Scientist: The target is a DUF721 domain-containing protein from a Saprospirales bacterium, or possibly one domain of it: MMFKKSNEQKLGDILKQFSSKRKIKPGYDQYRVKKWWHENMGGMINEQTSGIYLKHKALYISVSSASLRSELNMSRDALREKINRELDGEVVEKIIVR

The starting binder is a 124-residue nanobody: QVQLVESGGGLVQPGGSLRLSCAASGFTDYIYEMAWFRQAPGKEREGVSWLRNILDRTTYVDSVKDRFTISRHNANNTVYLQMNMLKPEDTAIYYCAALLGVRPSYRPEDYNYWGQGTQVTVSS

Predicted starting complex, target first:
Amino acid sequence: MMFKKSNEQKLGDILKQFSSKRKIKPGYDQYRVKKWWHENMGGMINEQTSGIYLKHKALYISVSSASLRSELNMSRDALREKINRELDGEVVEKIIVR
Amino acid sequence: QVQLVESGGGLVQPGGSLRLSCAASGFTDYIYEMAWFRQAPGKEREGVSWLRNILDRTTYVDSVKDRFTISRHNANNTVYLQMNMLKPEDTAIYYCAALLGVRPSYRPEDYNYWGQGTQVTVSS
């Protein structure tokens, strides 16, 4: 009796499995990168950042300042390496600054 | 209007510690680097520490290395200078400064915005 799952327990397990599959890696990685950006780049840079978007391991950064855009373009490799190190994975393969 | 406001200065005994703060506001352009400079009586203003706003790269003059730490509060535009093992020769007015652009500089004349300064006095 205690050894056999009820129909409710089976349904709960199936729903957990679907929820885990719905937490696909790209959506989770986008959430983590956006959170990292907001927590680590500081108030000034965040105020000048109009968009952060991760698709197919390409991180798209939209900024409102030409000087910030230029700095980010010169720092793309170092920034990618820092993000991946701190998120413990190969989350970002390239950075595109707009 | 760009404003830099320093705080945290004071009188301290040799070997003591102080933490300076620099609150930055009113920026419409990207700040490439924040820095602390100091000026002792009768001397020229000299660099102390520099913080690049991307990747948090820090630099120190040799005389304060391993005693001072520059840092940034991630959630706001505040820069700190933690000063430990203070010596009488650290006595000076400490200034927060901001550098616009995309190239580093250690020279005070290249810095675009300055705070009013905060006095640090290290005396027995």
């Amino acid at each position: 009796m205690m050894f056999k799952k009820s129909n409710e327990q089976k349904l709960g397990d199936i729903l957990k499995q679907f929820s885990s599959k719905r937490k696909i890696k790209p959506g989770y990685d986008q959430y983590r990168v956006k959170k990292w950006w907001h927590e680590n780049m500081g108030g000034m840079i965040n105020e000048q950042t109009s968009g952060i978007y991760l698709k197919h391991k390409a991180l798209y950064i939209s900024v409102s300042s030409a000087s910030l855009r230029s700095e980010l373009n010169m720092s793309r490799d170092a920034l990618r390496e820092k993000i991946n190190r701190e998120l413990d994975g190969e989350v970002v393969e390239k950075i595109i600054v707009r | 209007q760009v404003q830099l406001v320093e705080s945290g200065g004071g009188l301290v005994q040799p070997g003591g510690s102080l933490r300076l703060s620099c609150a930055a506001s009113g920026f419409t352009d990207y700040i490439y680097e924040m820095a602390w400079f100091r000026q002792a009586p009768g001397k020229e203003r000299e660099g102390v520490s520099w913080l690049r706003n991307i990747l948090d790269r820090t630099t120190y003059v040799d005389s304060v290395k391993d005693r001072f730490t520059i840092s940034r509060h991630n959630a706001n535009n505040t820069v700190y200078l933690q000063m430990n093992m203070l010596k009488p020769e650290d006595t000076a007015i400490y200034y927060c400064a901001a550098l616009l652009g995309v190239r580093p500089s250690y020279r005070p004349e290249d810095y675009n915005y300055w705070g009013q300064g905060t006095q640090v006095t290290v005396s027995s």

How does it sit?

Colleague: Against a mostly helical surface. The structures and binding outcomes here are all computed, and none is measured. Numbering the nanobody sequentially, Tyr30 in CDR1 nestles among the target's Met44, Ile45, Ser67, Leu68 and Glu71. Target Glu71 also meets the binder's Tyr32 and Ile54 and forms a salt bridge with its Arg52. Leu55 in CDR2 rests against target Ala78, Leu79 and Lys82, while Val102 in CDR3 touches target Ser67. Framework residues Arg72 and Asn77 hydrogen-bond to the target's backbone.

Scientist: Is Thr28Glu + Tyr32Phe + Ile54Leu in the binder better, worse or a tie?

Colleague: Better, by prediction, so it becomes the baseline. Leu54 stays against target Glu71 but trades Ile45 for Leu72, perhaps because branching farther from the backbone suits this hydrophobic patch. Phe32 keeps the Glu71 contact, and Glu28 gives up threonine's faint touch on Gln48. Framework Asn74 also gains contacts with target Gly42 and Gly43. No single substitution can take the credit.

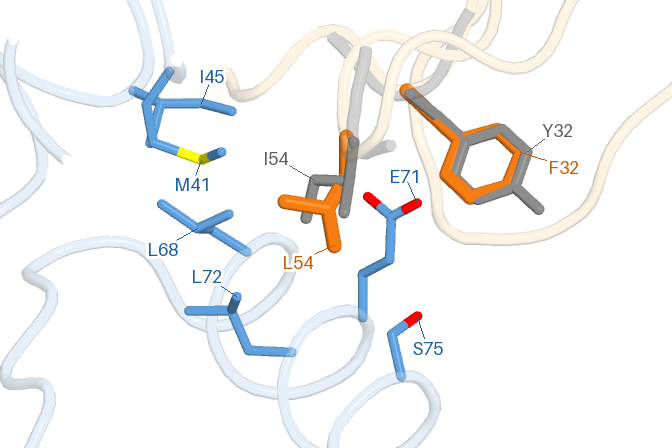
Ile54Leu and Tyr32Phe near target Ile45, Glu71 and Leu72, with old side chains gray, new ones orange and target residues blue. The close-ups each come from a single predicted structure, whose polar contacts are dashed; the discussion ignores those that don't recur across predictions.

Scientist: What does Asp29Gln + Tyr30His + Ile31Pro do to affinity?

Colleague: It sharply lowers predicted affinity, leaving no reliable placement. In the baseline, Tyr30 lies against a largely hydrophobic patch and hydrogen-bonds to target Glu71. Histidine is smaller and more polar, and proline could distort the loop where Ile31 meets target Met44. Asp29 only grazes the target, so its neighbors are likelier culprits.

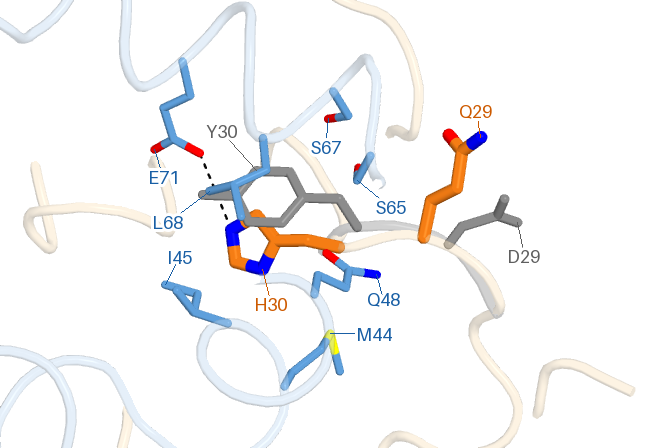
Tyr30His and Asp29Gln beside target Met44, Ile45, Gln48 and Glu71.

Scientist: Does Asp29Thr + Leu54Phe + Val102Lys compromise recognition?

Colleague: Yes, severely in the prediction, which finds no dependable complex. Phenylalanine may be too bulky where Leu54 meets target Glu71 and Leu72, and lysine puts a long, charged chain in place of valine's compact contact with Ser67. Their effects can't be separated.

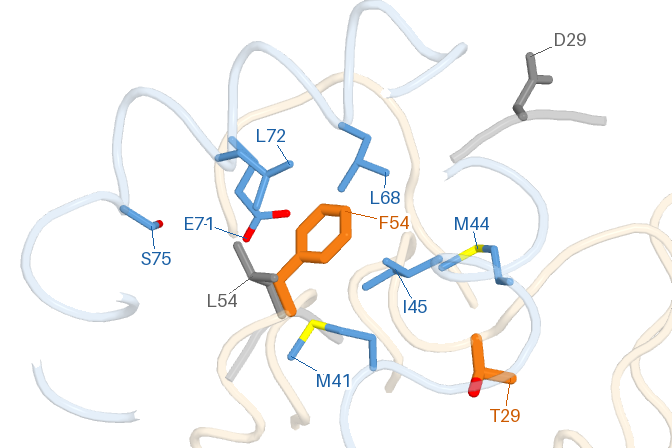
Leu54Phe and Asp29Thr overlaid on the baseline pose, near target Met44, Glu71 and Leu72.

Scientist: Should Tyr30Arg + Glu33Gln + Leu99Lys count as a gain-of-binding mutant?

Colleague: No, it is predicted to lose binding heavily, with no trustworthy arrangement. Neither Glu33 nor Leu99 holds a steady target contact, which casts suspicion on position 30. Arginine might pair with target Glu71, but is a poor substitute for a ring against Met44, Ile45 and Leu68.

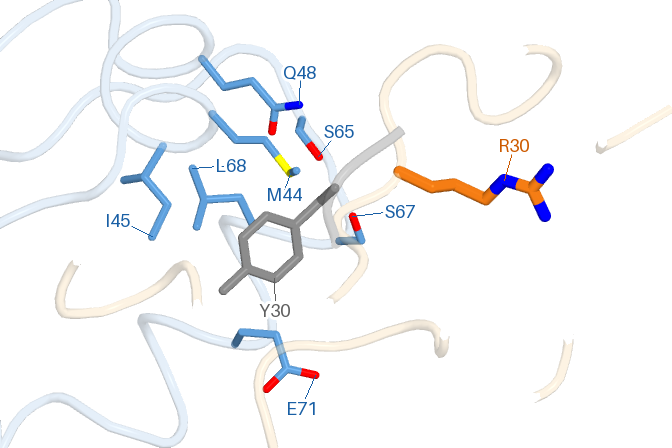
Tyr30Arg among target Met44, Ile45, Leu68 and Glu71.

Scientist: Would you expect Leu55Val + Arg57Pro to help the binder engage?

Colleague: No, I'd expect it to hinder engagement greatly, and the docking becomes uncertain. Valine is probably too short to follow leucine out to target Leu79 and Lys82. Arg57 only brushes target Ala78, but proline there could reshape CDR2.

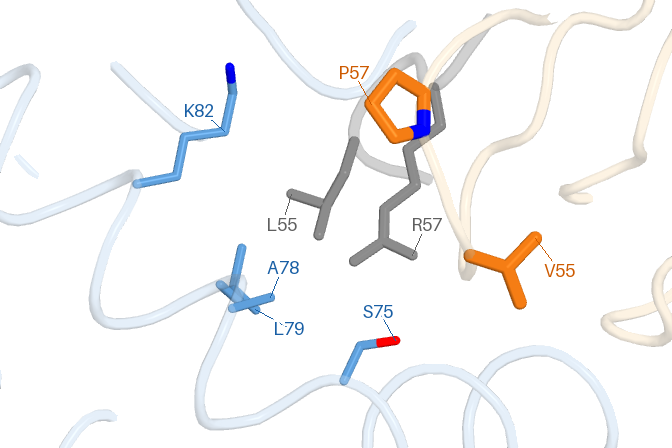
Leu55Val and Arg57Pro superimposed on the baseline pose, facing target Ala78, Leu79 and Lys82.

Scientist: How would you tag Phe32Tyr + Glu33Gln?

Colleague: Better in the prediction, and it is the new baseline. Tyr32 touches target Glu71 as phenylalanine does, and position 33 has no stable contact either way. The gains lie elsewhere: the binder's Phe27 makes a backbone hydrogen bond to Gln48, Arg52 bonds to Ser75, and Val102 reaches Met74. Removing a negative charge may help near acidic Glu71, but the local contacts don't explain the result.

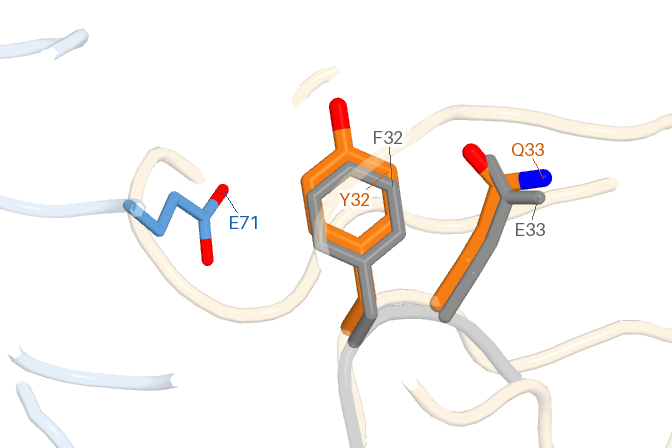
Phe32Tyr and Glu33Gln with target Glu71.

Scientist: Tell me what Asp29His + Tyr30Pro + Leu55Arg does to affinity.

Colleague: Predicted affinity drops steeply, and no convincing complex forms. Proline removes Tyr30's ring and its hydrogen bond to target Glu71. Arginine replaces Leu55's nonpolar contact with target Ala78 and Leu79 and brings positive charge toward Lys82. Either could outweigh the change at peripheral Asp29.

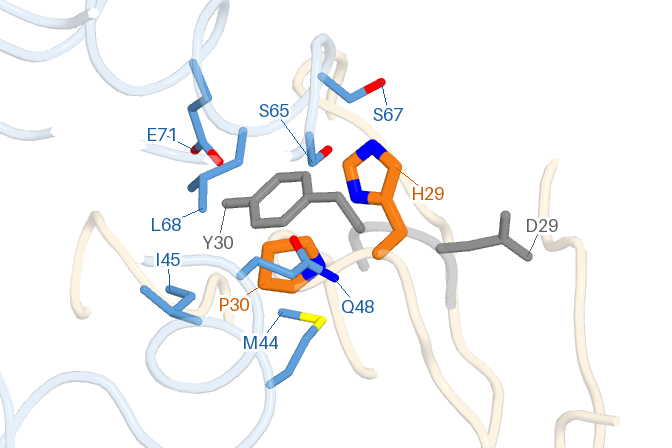
Tyr30Pro and Asp29His laid over the baseline pose, beside target Met44, Ile45, Gln48 and Glu71.

Scientist: Is recognition compromised by Tyr32Phe + Asn53Leu + Gly101Asp?

Colleague: No, predicted recognition is about the same, so the baseline stays. Phe32 preserves the contact with target Glu71, and Asp101, like glycine, makes no lasting one. Leu53 only skims target Met44, which asparagine rests against, so extra hydrophobicity seems to buy nothing here. Framework Arg72 gains a hydrogen bond to the backbone of target Asn40, and small effects may cancel.

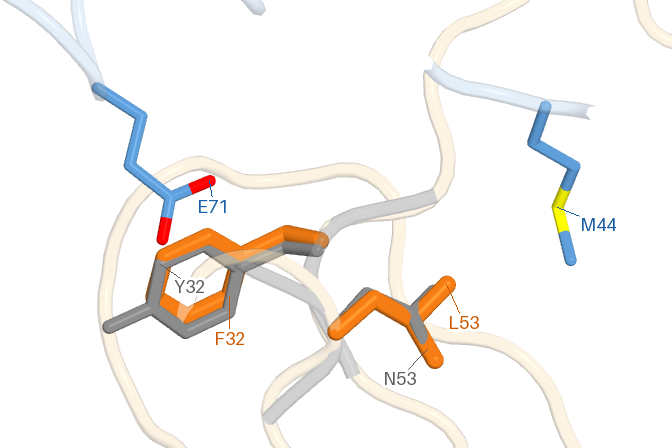
Asn53Leu and Tyr32Phe with target Met44 and Glu71.

Scientist: Does Tyr30Phe + Leu54Ile gain binding?

Colleague: No, it loses a great deal of predicted binding. Phe30 keeps the ring's contacts but has no hydroxyl to bond to target Glu71. Ile54 retains Glu71 while losing leucine's contacts with Met41 and Leu72. The binder's hydrogen bonds from Phe27 to Gln48 and Arg52 to Ser75 also disappear. Both substitutions look conservative, yet each removes something specific.

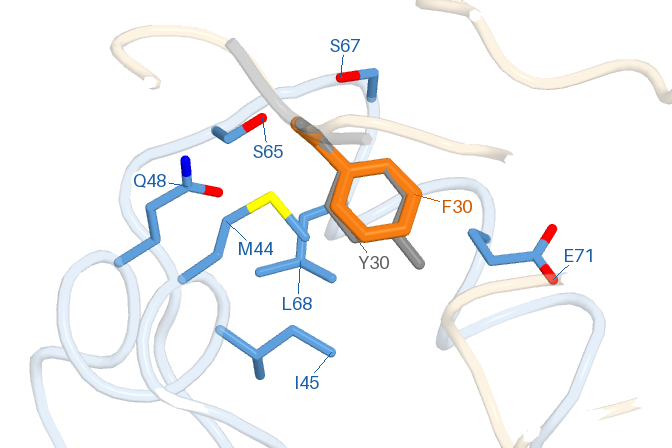
Tyr30Phe amid target Met44, Ile45, Ser67, Leu68 and Glu71.

Scientist: Should Asn53Leu + Leu54Ile help engagement?

Colleague: No, it should hinder it badly, according to the prediction. Leu53 still meets target Met44, but Ile54 again misses Met41 and Leu72, touching Ile45 and Glu71. The binder's Tyr30 also loses Met44, and Val102 loses Met74. Since Asn53Leu appears in a roughly neutral mutant, I infer that isoleucine's shape at 54 is the main problem.

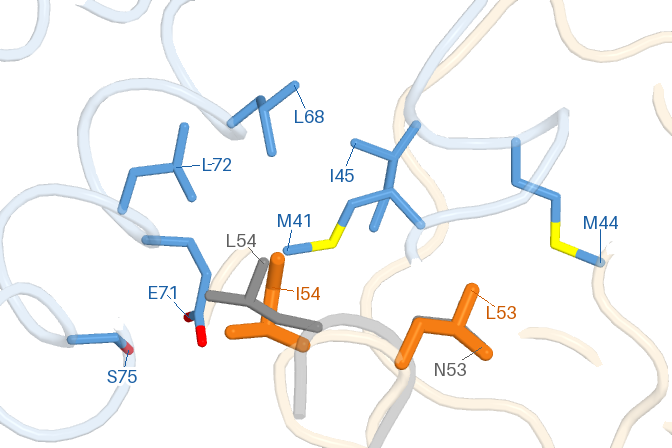
Leu54Ile and Asn53Leu near target Met41, Met44, Ile45, Glu71 and Leu72.

Scientist: Better, worse or a tie for Phe27Leu + Tyr30Leu + Leu54Asp?

Colleague: Far worse as modelled, with no credible binding position. CDR1 loses the aromatic rings that lie against target Met44, along with the hydroxyl that bonds to Glu71. Aspartate at 54 would put a negative charge beside Glu71 and hydrophobic Met41 and Leu72. Any of these could contribute.

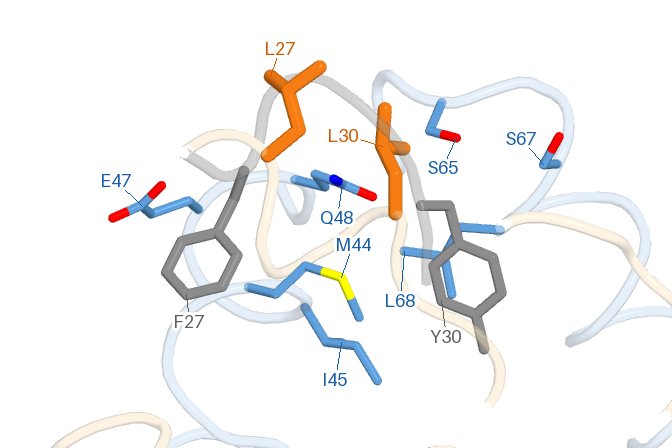
Tyr30Leu and Phe27Leu mapped onto the baseline pose, near target Met44, Ile45, Gln48 and Leu68.

Scientist: What happens to affinity with Tyr32Phe + Leu55Val?

Colleague: The computed affinity falls a long way. Phe32 still touches target Glu71, but Val55 only grazes Ser75 and Ala78, losing Leu79 and Lys82. The binder's Tyr30 also loses Met44 and its hydrogen bond to Glu71. A new salt bridge from binder Asp56 to target Lys82 doesn't compensate. Phe32 is tolerated in other mutants, so valine's shorter reach is the likely cause.

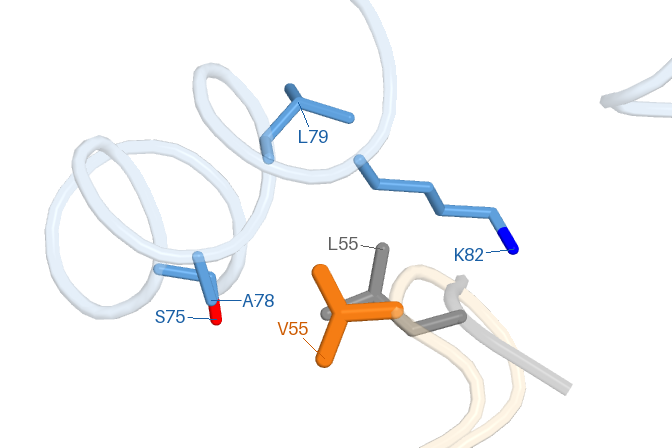
Leu55Val opposite target Ser75, Ala78, Leu79 and Lys82.

Scientist: Does Glu28Leu + Leu55Tyr impair recognition?

Colleague: Yes, predicted recognition suffers greatly, and the binder has no well-defined placement. Glu28 holds no persistent target contact, so position 55 is the stronger suspect. Tyrosine's long, rigid ring may fit poorly against target Ala78, Leu79 and Lys82. With the valine mutants, that suggests a narrow size preference.

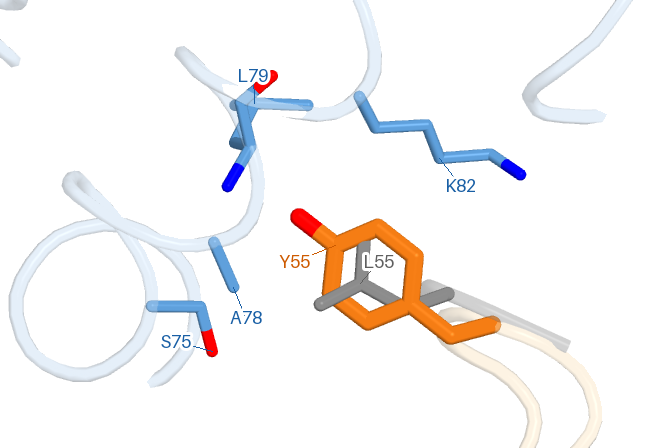
Leu55Tyr alongside target Ser75, Ala78, Leu79 and Lys82.

Scientist: Would you call Tyr30Leu + Ile31Thr a gain-of-binding mutant?

Colleague: No, the predicted loss is large, and no reliable complex emerges. Leucine keeps position 30 hydrophobic, but offers neither a broad ring nor a hydrogen bond to target Glu71. Threonine also reduces the nonpolar surface that Ile31 presents to target Met44.

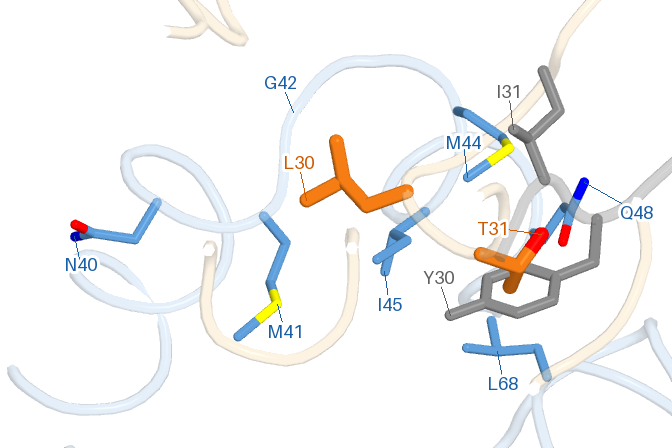
Tyr30Leu and Ile31Thr overlaid on the baseline pose, near target Met44, Ile45 and Leu68.

Scientist: Would you expect Tyr30Arg + Arg52Asn + Pro104Ser to help?

Colleague: No, I'd expect much poorer engagement, with the binding position unresolved. Besides losing Tyr30's ring, the binder gives up Arg52's salt bridge to target Glu71 and hydrogen bond to Ser75, which short, neutral asparagine is unlikely to replace. Pro104 makes no steady contact, though it may shape CDR3.

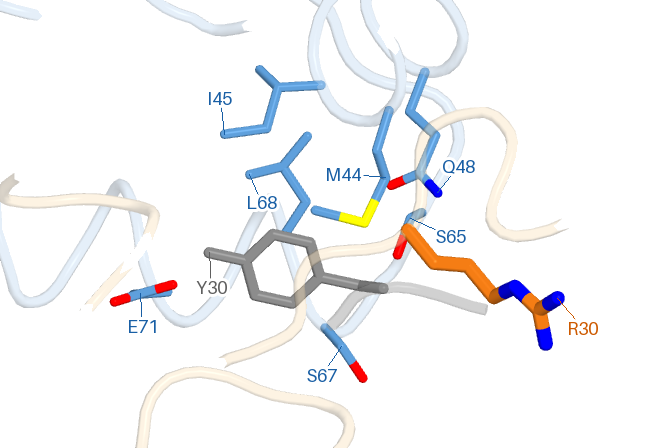
Tyr30Arg superimposed on the baseline pose, among target Met44, Ile45, Leu68 and Glu71.

Scientist: Which tag does Tyr32Phe + Arg57Ile + Gly101Asp get?

Colleague: Predicted to be better, and it takes over as the baseline. Phe32 stays against target Glu71, while positions 57 and 101 have no stable contact before or after. Framework Arg72 gains the backbone bond to target Asn40, and Arg52 loses its bond to Ser75. Compared with the earlier tie, this mutant keeps Asn53 and adds Ile57. Either difference could matter, and the contacts don't settle it.

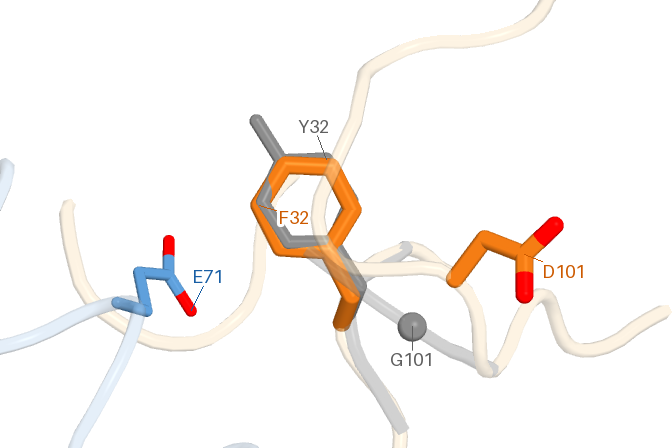
Tyr32Phe and Gly101Asp with target Glu71.

Scientist: What does Phe32Tyr + Leu54Phe + Ile57Arg do to affinity?

Colleague: It lowers predicted affinity greatly, despite new contacts. Phe54 extends to target Ile45, Ser75 and Leu79, Tyr32 bonds to the Ser67 backbone, and Arg57 forms a salt bridge with Glu71. But the binder shifts: Phe27 and Tyr30 both lose target Met44, and Phe27 loses its bond to Gln48. Tyr32 and Arg57 both belong to the previous baseline, so the bulkier ring at 54 plausibly displaces CDR1.

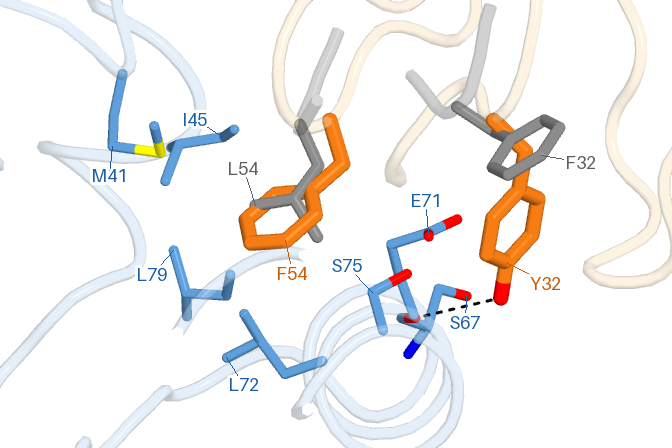
Leu54Phe and Phe32Tyr near target Met41, Ile45, Ser67, Glu71 and Leu72.

Scientist: Which design comes out best overall?

Colleague: The one carrying Thr28Glu + Tyr32Phe + Glu33Gln + Ile54Leu + Arg57Ile + Gly101Asp. Its predicted binding is far better than the starting design's, and its interface is modelled with confidence.

Its sequence is: QVQLVESGGGLVQPGGSLRLSCAASGFEDYIFQMAWFRQAPGKEREGVSWLRNLLDITTYVDSVKDRFTISRHNANNTVYLQMNMLKPEDTAIYYCAALLDVRPSYRPEDYNYWGQGTQVTVSS

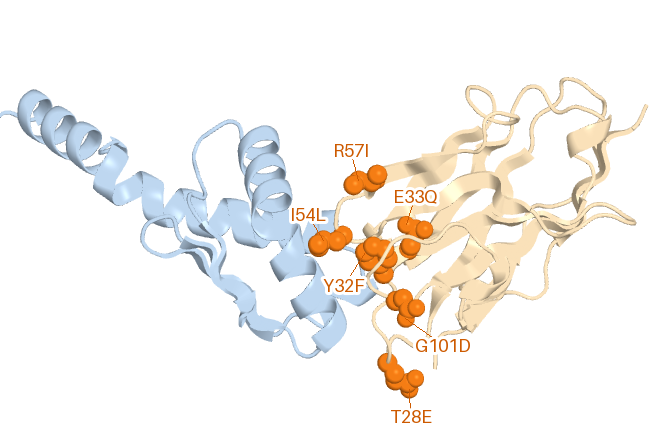
The whole final complex, with the target pale blue, the binder pale orange and side chains that differ from the start as orange spheres.

Scientist: So what does this target want from a binder?

Colleague: The predictions favor tyrosine at binder position 30, with its ring against target Met44, Ile45 and Leu68 and its hydroxyl bonded to Glu71. They favor leucine at 54, against Met41, Glu71 and Leu72, and at 55, against Ala78 and Leu79. Position 32 accepts either phenylalanine or tyrosine.

Around that core, the best design keeps the positive charge of Arg52 paired with target Glu71, has Phe27, Ile31 and Asn53 against Met44, and sets Val102 against Ser67, Glu71 and Met74. Framework Arg72, Asn74 and Asn77 hydrogen-bond to the target backbone between Glu39 and Gly43. Positions 28, 33, 57 and 101 make no steady contact and offer room for variation.

The predictions argue against replacing Tyr30, putting beta-branched, aromatic or charged residues at 54 or 55, and introducing proline into CDR1 or CDR2, though all this is inferred from combined substitutions. They favor a fit that keeps CDR1 and CDR2 seated together over extra contacts that pull either loop out of place.